# Side-chain replacements in a nanobody directed at a SLAP domain-containing protein

The surface that the nanobody covers on its target, a SLAP domain-containing protein from Bacillaceae, is built from helices, strands and adjoining loops, and mixes hydrophobic with polar side chains. All structures and binding effects described here come from computation, not from experiment.

Target sequence: MTLLFEEKWDRTIAPRDRQMFQTIYEQNPIEKGRLKFVPVRAAFNHQGCVLASVCILNGTEDWLLQDRLLYYKEKDDVVAKERFTHDLIIPSMTAVPWTFIYHPNSFIQPPSLHNWDISL

Starting nanobody sequence: QVQLVESGGGLVQAGGSLRLSCVVSGSISSNYFMGWYRQAPGKQRELVAAITSDGTTNYVDSVKGRFTISKDNAKKTVYLQMNSLKPEDTADYFCNLKSENNPFLDVWGQGTQVTVSS

This is the structural model for those sequences.
């Protein structure tokens, strides 16, 4: 099991934030056979997009972030969904921090940024 | 590796002008905002001016009409034109880059000192 920072993250993440992800990784064991998105922080950008930052825990085979429909939920309500393609491969038994962007045209209802998660 | 390097600070008399520059080195996406913050001795760092990727600007009230933020995308440089300087503008000025799309991209420069004498 390992915590891996994607190249752009690795170049820019502050030491305090790196330590925060290390703590999240240590507190959330990767479960064999399960892909999990641990919520870390959600925020709006100036365009009204939701920036949903997670720690992705991949207990499956190598997982490719290509053509993946991911649901942003609040209290079990689907608030937004988008299809993501990025240049990211998450090796088996690896944790990777990531930020998913949900644009306003994908909102099914107004986001509150409370009690949220991301799922397939 | 992304780094920010400020320049253009110095000593200037009240009523004078300075132009600060901040050069971005390294590879970044085009979806970021850049800003200038300042910190006087014993004070909290405060936002002075910011510019988004689409060119929208924001200023703290105390500098409106005197300071202008601008950017040159080809040179990967953001500028702060400071006119009608006052002694209260004396501070360390810091360039900051924040991603519009990743809250964990938050890079600071080392700062440049501006001193405005009466």
């Amino acid at each position: 099991m390992t915590l891996l920072f994607e190249e752009k993250w690795d170049r820019t993440i502050a030491p305090r934030d790196r330590q925060m992800f290390q703590t999240i990784y240590e507190q959330n064991p990767i479960e064999k056979g399960r892909l999990k998105f641990v919520p870390v922080r959600a925020a709006f950008n100036h365009q009204g997009c939701v920036l949903a930052s997670v720690c992705i825990l991949n207990g499956t085979e190598d997982w490719l972030l290509q053509d993946r429909l991911l649901y942003y939920k609040e209290k079990d309500d689907v608030v937004a969904k988008e299809r993501f393609t990025h240049d990211l491969i998450i090796p088996s038994m690896t944790a990777v921090p990531w930020t998913f962007i949900y644009h306003p045209n994908s909102f099914i209802q107004p986001p509150s940024l409370h009690n949220w998660d991301i799922s397939l | 590796q992304v780094q920010l390097v400020e320049s253009g600070g110095g000593l200037v008399q009240a009523g004078g002008s300075l132009r600060l520059s901040c050069v971005v080195s390294g590879s970044i996406s085009s979806n970021y905002f850049m800003g200038w913050y300042r910190q006087a001795p014993g004070k909290q760092r405060e936002l002075v001016a910011a510019i988004t990727s689409d060119g929208t600007t924001n200023y703290v009230d105390s500098v409106k009409g005197r300071f202008t933020i601008s950017k040159d995308n080809a040179k990967k440089t953001v500028y702060l034109q400071m006119n009608s300087l006052k002694p209260e503008d004396t501070a360390d000025y810091f360039c900051n880059l924040k991603s519009e799309n990743n809250p964990f991209l938050d890079v600071w420069g080392q700062g440049t000192q501006v001193t405005v004498s009466s």

Residues are numbered sequentially along each chain, not by an antibody scheme. The starting nanobody meets the target mainly through its third binding loop, CDR3, with smaller contacts from CDR1, CDR2 and the framework. Each variant is built on and compared with the parent sequence, the best design up to that point. Replacements are always in the nanobody.

## Phe104 to Ser and Asp106 to Thr

In CDR3, Phe104 nestles among target Trp9, Asp17, Met20, Phe21, Arg41 and Ser53, while Asp106 only grazes target Thr12. Predicted engagement of the target by the Ser104/Thr106 variant wanes. No reliable binding pose emerges. Losing the buried ring is a plausible cause, although the pair does not separate the two effects.

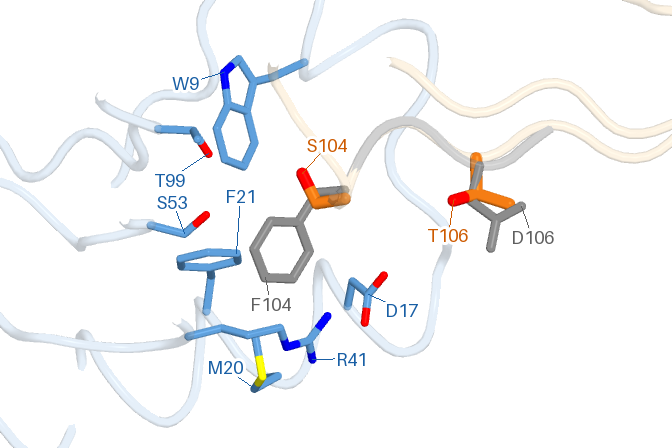
Phe104 to Ser and Asp106 to Thr, overlaid on the parent pose near target Trp9, Met20 and Phe21, with old side chains gray, new ones orange and target residues blue. Only one of the repeated predictions is pictured each time, with dashes for its possible hydrogen bonds; the text counts only contacts that most of the models share.

## Asn102 to Leu

Asn102 of CDR3 rests against target Trp9 and Thr99 and hydrogen-bonds to the latter. If Leu is introduced, the computed verdict for binding is impairment. The variant cannot be placed with confidence. Leucine is similar in size, but its side chain cannot hydrogen-bond, which may explain the loss.

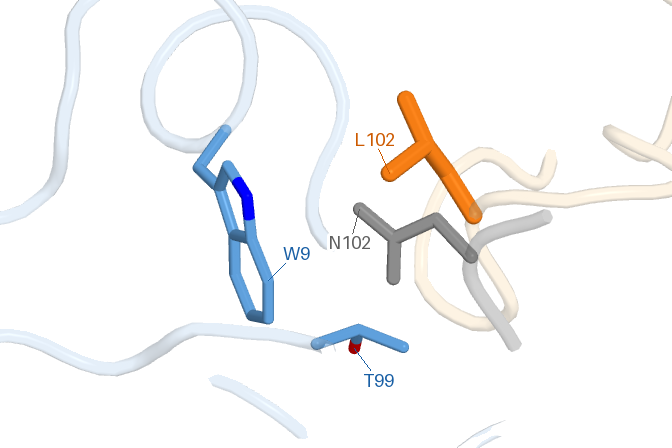
Asn102 to Leu, with target Trp9 and Thr99.

## Asp106 to Tyr

Asp106 makes only its marginal contact with target Thr12. On the matter of Tyr at this position, predicted binding improves. The new ring packs against target Ala14, probably covering loop surface that the short carboxylate leaves unused. Tyr106 enters the parent sequence.

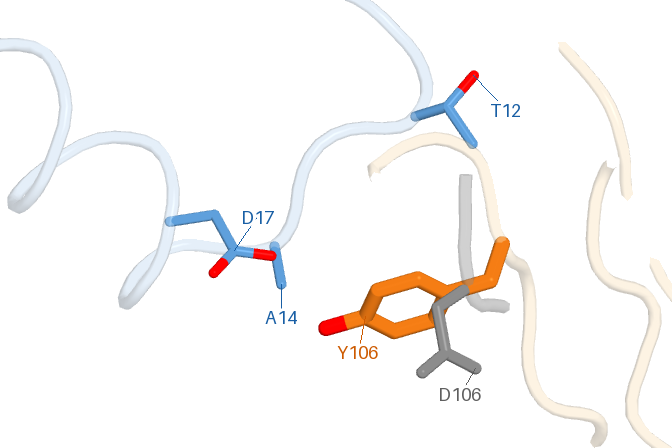
Asp106 to Tyr, with target Thr12, Ala14 and Asp17.

## Thr52 to Ser

Thr52 of CDR2 leans on target His46. Modelled engagement by the Ser52 variant persists essentially unchanged. Serine, one methyl group smaller, hardly reaches His46, and nanobody Leu105 loses a contact with target Lys8. Neither contact appears decisive, and the parent sequence keeps Thr52.

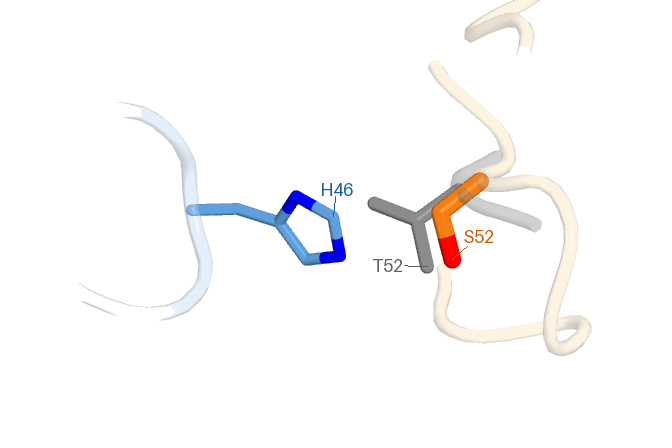
Thr52 to Ser, with target His46.

## Phe33 to Ser and Met34 to Val

Neither CDR1 residue contacts the target consistently. If Ser33 and Val34 are introduced together, the expected result is improved binding. The new residues also stay clear of the target, so contacts do not explain the gain, and neither can be credited alone. Both are carried forward.

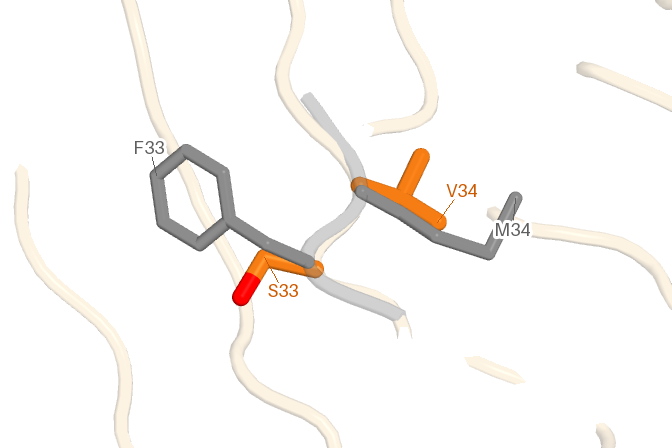
Phe33 to Ser and Met34 to Val, with no target residue close enough to be drawn.

## Asn102 to Leu with the altered CDR1

In the updated parent sequence, Asn102 still touches target Trp9 and bonds to target Thr99. With Leu in this setting, predicted binding suffers severely. Again no dependable pose is found, consistent with a need for a polar group beside Thr99.

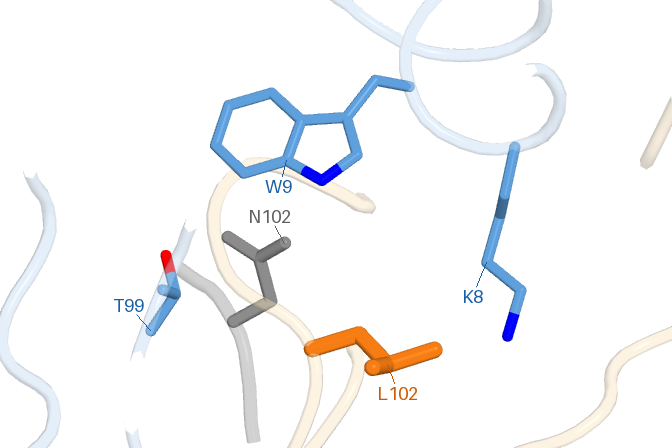
Asn102 to Leu, overlaid on the parent pose, with target Lys8, Trp9 and Thr99.

## Phe104 to Asp

Phe104 occupies the pocket lined by target Trp9, Met20 and Phe21 and their polar neighbours. Computed engagement by the Asp104 variant wanes sharply, and its position on the target is uncertain. Although target Arg41 offers a counter-charge, a short carboxylate would leave hydrophobic space empty and lie near target Asp17.

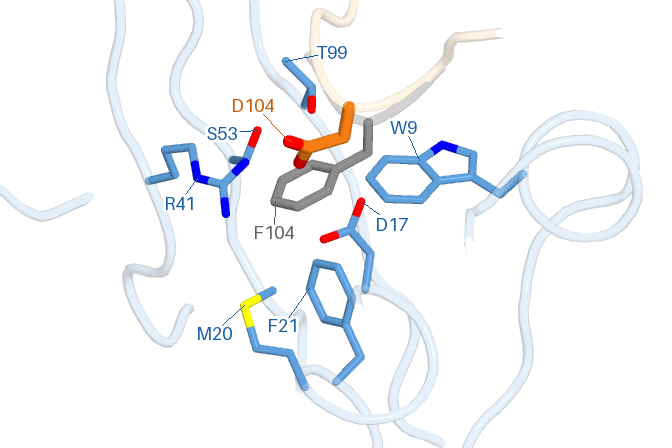
Phe104 to Asp, overlaid on the parent pose, with target Trp9, Asp17, Met20, Phe21 and Arg41.

## Asn102 to Ser

The Asn102 side chain spans target Trp9 and Thr99. If Ser is introduced, the predicted verdict is weaker binding. Serine keeps both the hydrogen bond and the packing with Thr99 but no longer meets Trp9. This suggests that reach matters here as well as polarity.

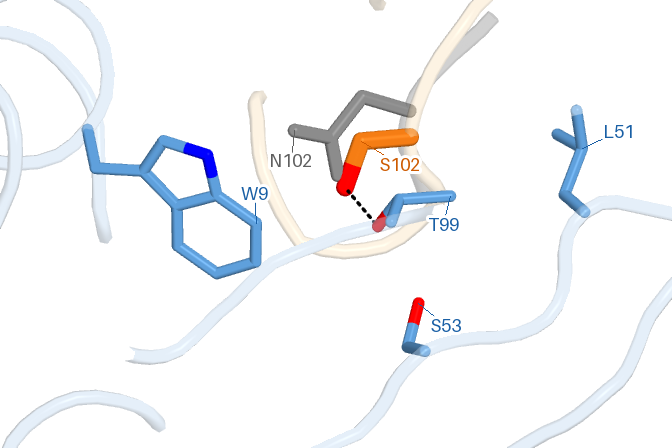
Asn102 to Ser, with target Trp9, Leu51, Ser53 and Thr99.

## Asn101 to Leu and Tyr106 to Thr

Nanobody Asn101 packs against target Ile101. Tyr106 lies on target Ala14 and, in the current parent sequence, also hydrogen-bonds to target Asp17. On the matter of Leu101 with Thr106, modelled binding suffers greatly.

Leu101 merely brushes target Leu51, Thr99 and Ile101, and Thr106 makes no lasting contact. Nanobody Thr52 and Glu100 lose their packing on target His46, and Asn102 loses its packing on target Thr99. The interface seems to loosen broadly, and either replacement could be responsible.

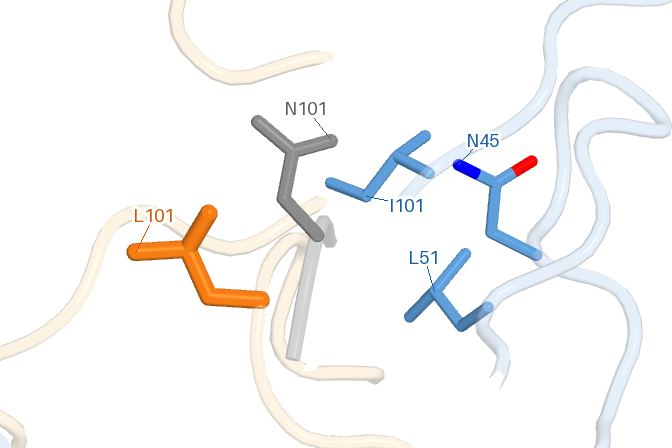
Asn101 to Leu, with target Asn45, Leu51 and Ile101.

## Phe104 to Leu

The Phe104 ring sits against the target aromatics Trp9 and Phe21, among other pocket residues. Predicted engagement by the Leu104 variant falls steeply, with no trustworthy pose. Hydrophobicity alone appears insufficient, perhaps because a smaller, branched side chain cannot reproduce the fit of a flat ring.

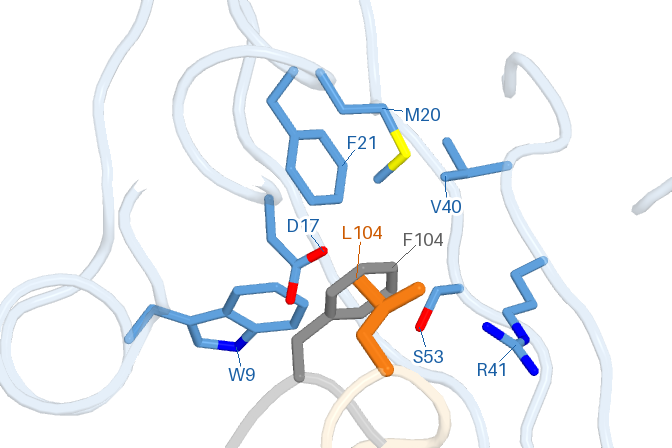
Phe104 to Leu, with target Trp9, Met20, Phe21, Val40 and Arg41.

## Phe104 to Asn

Phe104 also touches the polar target residues Asp17, Arg41 and Ser53. If Asn is introduced, the computed verdict is severe impairment. No well-defined complex results. A neutral amide could in principle bond to these residues, but it probably fills too little of the pocket.

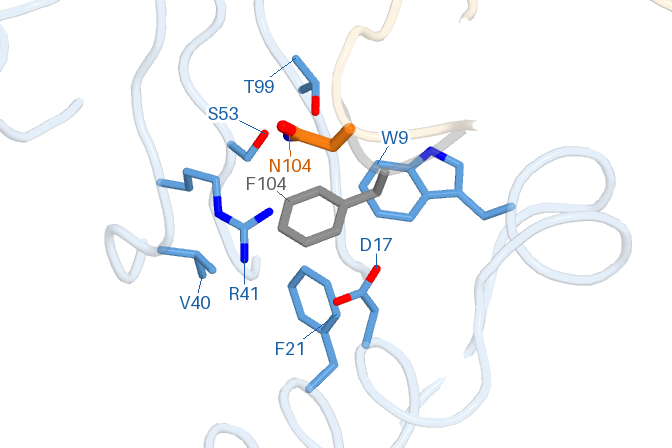
Phe104 to Asn, overlaid on the parent pose, with target Trp9, Asp17, Phe21, Arg41 and Ser53.

## Phe104 to Leu and Leu105 to Ala

Beside the pocket-bound Phe104, Leu105 lies across target Lys8, Trp9 and Thr12. With Leu104 and Ala105 together, predicted binding suffers heavily, and the pose is again unresolved. Because Leu104 alone gives a large loss, the variant says little about Ala105.

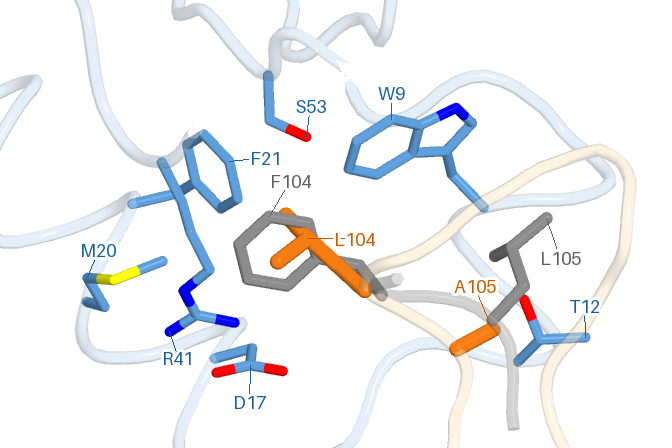
Phe104 to Leu and Leu105 to Ala, with target Trp9, Thr12, Met20 and Phe21.

## Tyr32 to Trp and Tyr106 to Trp

Tyr32 of CDR1 has no persistent target contact, whereas Tyr106 engages target Ala14 and Asp17. Expected engagement by the double Trp variant wanes markedly, and no credible pose is obtained. Trp106 is bulkier and lacks the hydroxyl suited to Asp17, but Trp32 may also contribute.

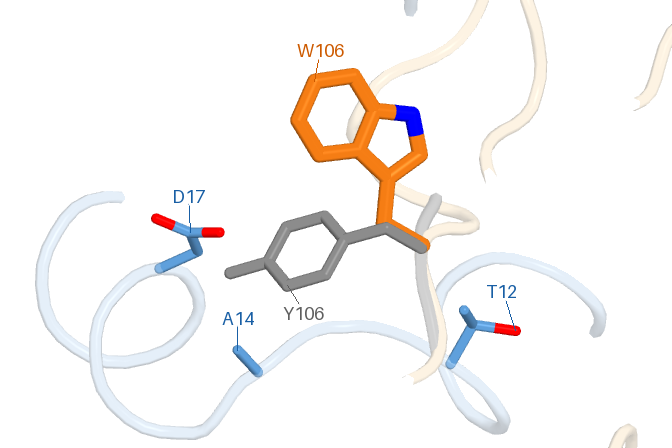
Tyr106 to Trp, overlaid on the parent pose, with target Thr12, Ala14 and Asp17.

## Leu105 to Tyr

Leu105 covers target Lys8, Trp9 and Thr12. If Tyr is introduced, binding is predicted to be impaired. Tyrosine retains only the Thr12 contact, and nanobody Asn102 stops packing on target Thr99. The longer, rigid side chain may disturb the seating of CDR3.

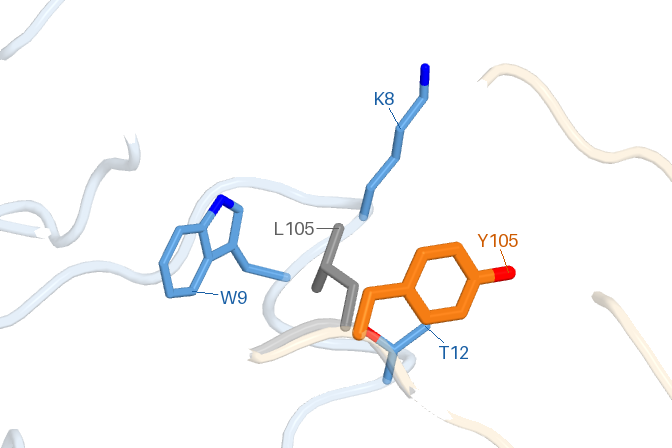
Leu105 to Tyr, with target Lys8, Trp9 and Thr12.

## Asn102 to His

Asn102 combines packing on target Trp9 and Thr99 with its bond to Thr99. On the matter of His, computed binding suffers badly. Histidine keeps Trp9 but loses Thr99, which nanobody Pro103 now touches, and the backbone hydrogen bond between nanobody Glu100 and target Asn45 disappears. The ring, though polar, probably shifts the loop.

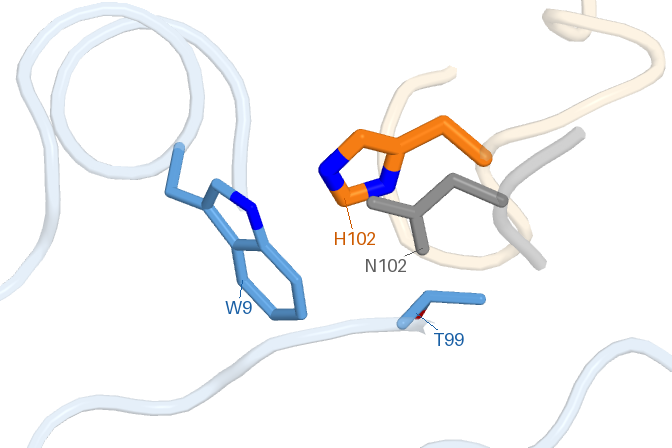
Asn102 to His, with target Trp9 and Thr99.

## Asp54 to Gly and Glu100 to Asp

Asp54 of CDR2 skims target His46. Glu100 of CDR3 packs on that histidine and forms a backbone hydrogen bond with target Asn45. Modelled engagement by the Gly54/Asp100 variant wanes. Asp100 preserves both interactions, while Gly54 has no regular contact. So small a difference in contacts neither explains the loss nor assigns it to one replacement.

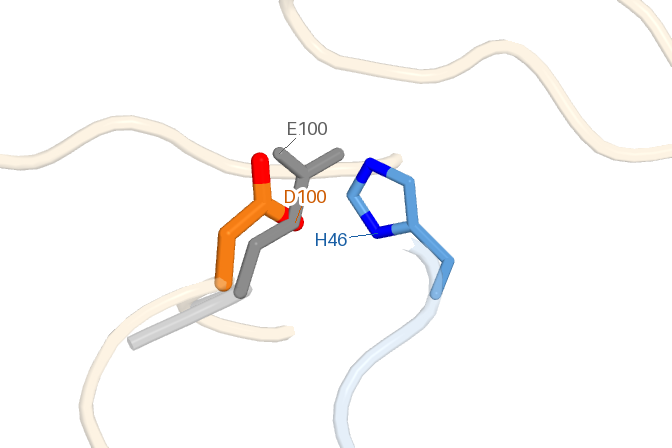
Glu100 to Asp, with target His46.

## Tyr32 to Asp

Tyr32 makes no sustained contact with the target. If Asp is introduced, the predicted verdict is improvement. Asp32 makes none either, so direct contacts do not account for the gain. Longer-range attraction to target Lys8 is conceivable but unproven. Asp32 joins the parent sequence.

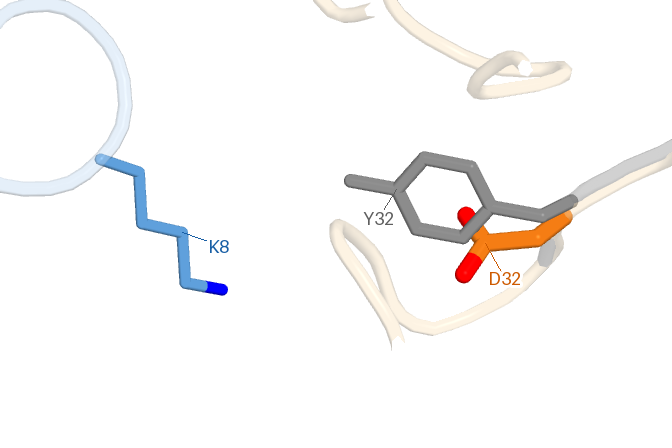
Tyr32 to Asp, with target Lys8.

## Thr52 to Leu

Thr52 continues to rest on target His46. With Leu in its place, expected binding suffers. Leucine still packs on His46, and nanobody Leu105 regains its contact with target Lys8, so the contacts offer no clear cause. Given the tolerance of serine, the site may prefer a small polar residue.

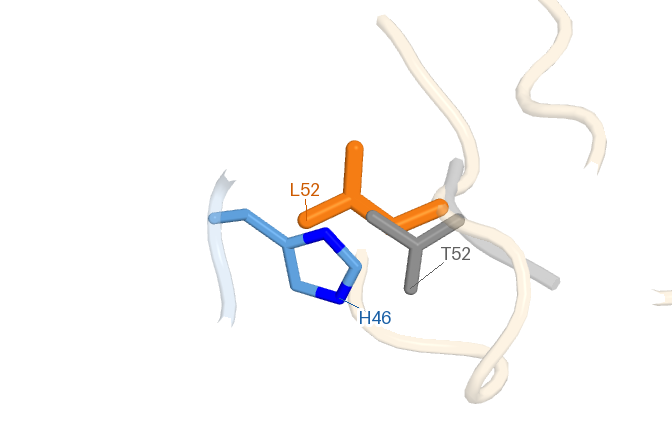
Thr52 to Leu, with target His46.

## Leu105 to Tyr with Asp32 present

In this parent sequence, Leu105 touches target Trp9 and Thr12. Predicted engagement by the Tyr105 variant drops sharply. Tyrosine nevertheless packs on target Lys8, Trp9 and Thr12 and hydrogen-bonds to Trp9. These added contacts do not explain the decline, but in both backgrounds the position appears to suit leucine better than tyrosine.

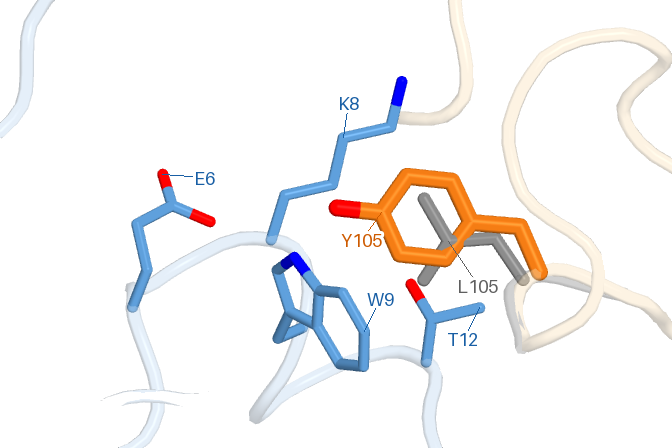
Leu105 to Tyr, with target Glu6, Lys8, Trp9 and Thr12.

## The resulting design

The best design overall carries Tyr32 to Asp, Phe33 to Ser, Met34 to Val and Asp106 to Tyr. It is predicted to bind far better than the starting nanobody, and its interface is modelled with confidence.

Final nanobody sequence: QVQLVESGGGLVQAGGSLRLSCVVSGSISSNDSVGWYRQAPGKQRELVAAITSDGTTNYVDSVKGRFTISKDNAKKTVYLQMNSLKPEDTADYFCNLKSENNPFLYVWGQGTQVTVSS

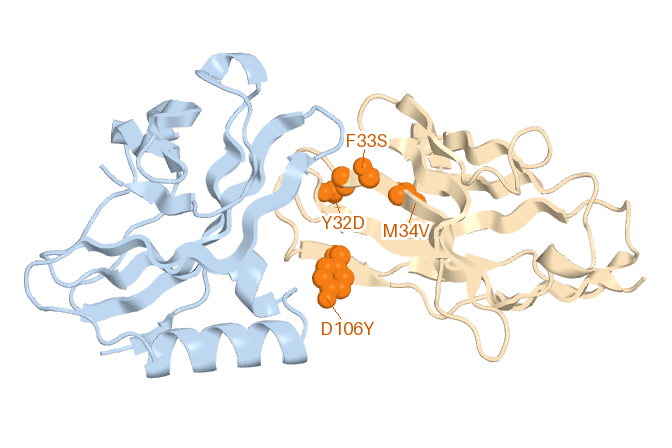
The final complex, with the target pale blue, the nanobody pale orange and side chains that differ from the start as orange spheres.

## What the target wants from a binder

The predictions favor an interface carried by nanobody residues 100 to 106. Its centre is Phe104, in the target pocket around Trp9, Met20 and Phe21. Smaller aliphatic, polar and acidic substitutes all fare much worse, and other aromatics are untested. Position 102 favors Asn, which both reaches target Trp9 and hydrogen-bonds to target Thr99, whereas Ser, Leu and His each fall short. Position 105 favors Leu over Tyr against target Trp9 and Thr12. Position 106 favors Tyr, which covers target Ala14 and can bond to target Asp17.

In supporting roles, Glu100 meets target Asn45 and His46, Asn101 meets target Ile101, and Pro103 meets target Leu51, although none is varied on its own. Beside target His46, position 52 accepts Thr or Ser more readily than Leu. In CDR1, the predictions favor Asp32 and the Ser33/Val34 pair, despite their lack of steady target contact.

The changes to avoid are shrinking the ring at 104, altering the size or polarity of 102, and adding bulk of the kind tried at 52 and 105, where extra contacts do not bring stronger predicted binding.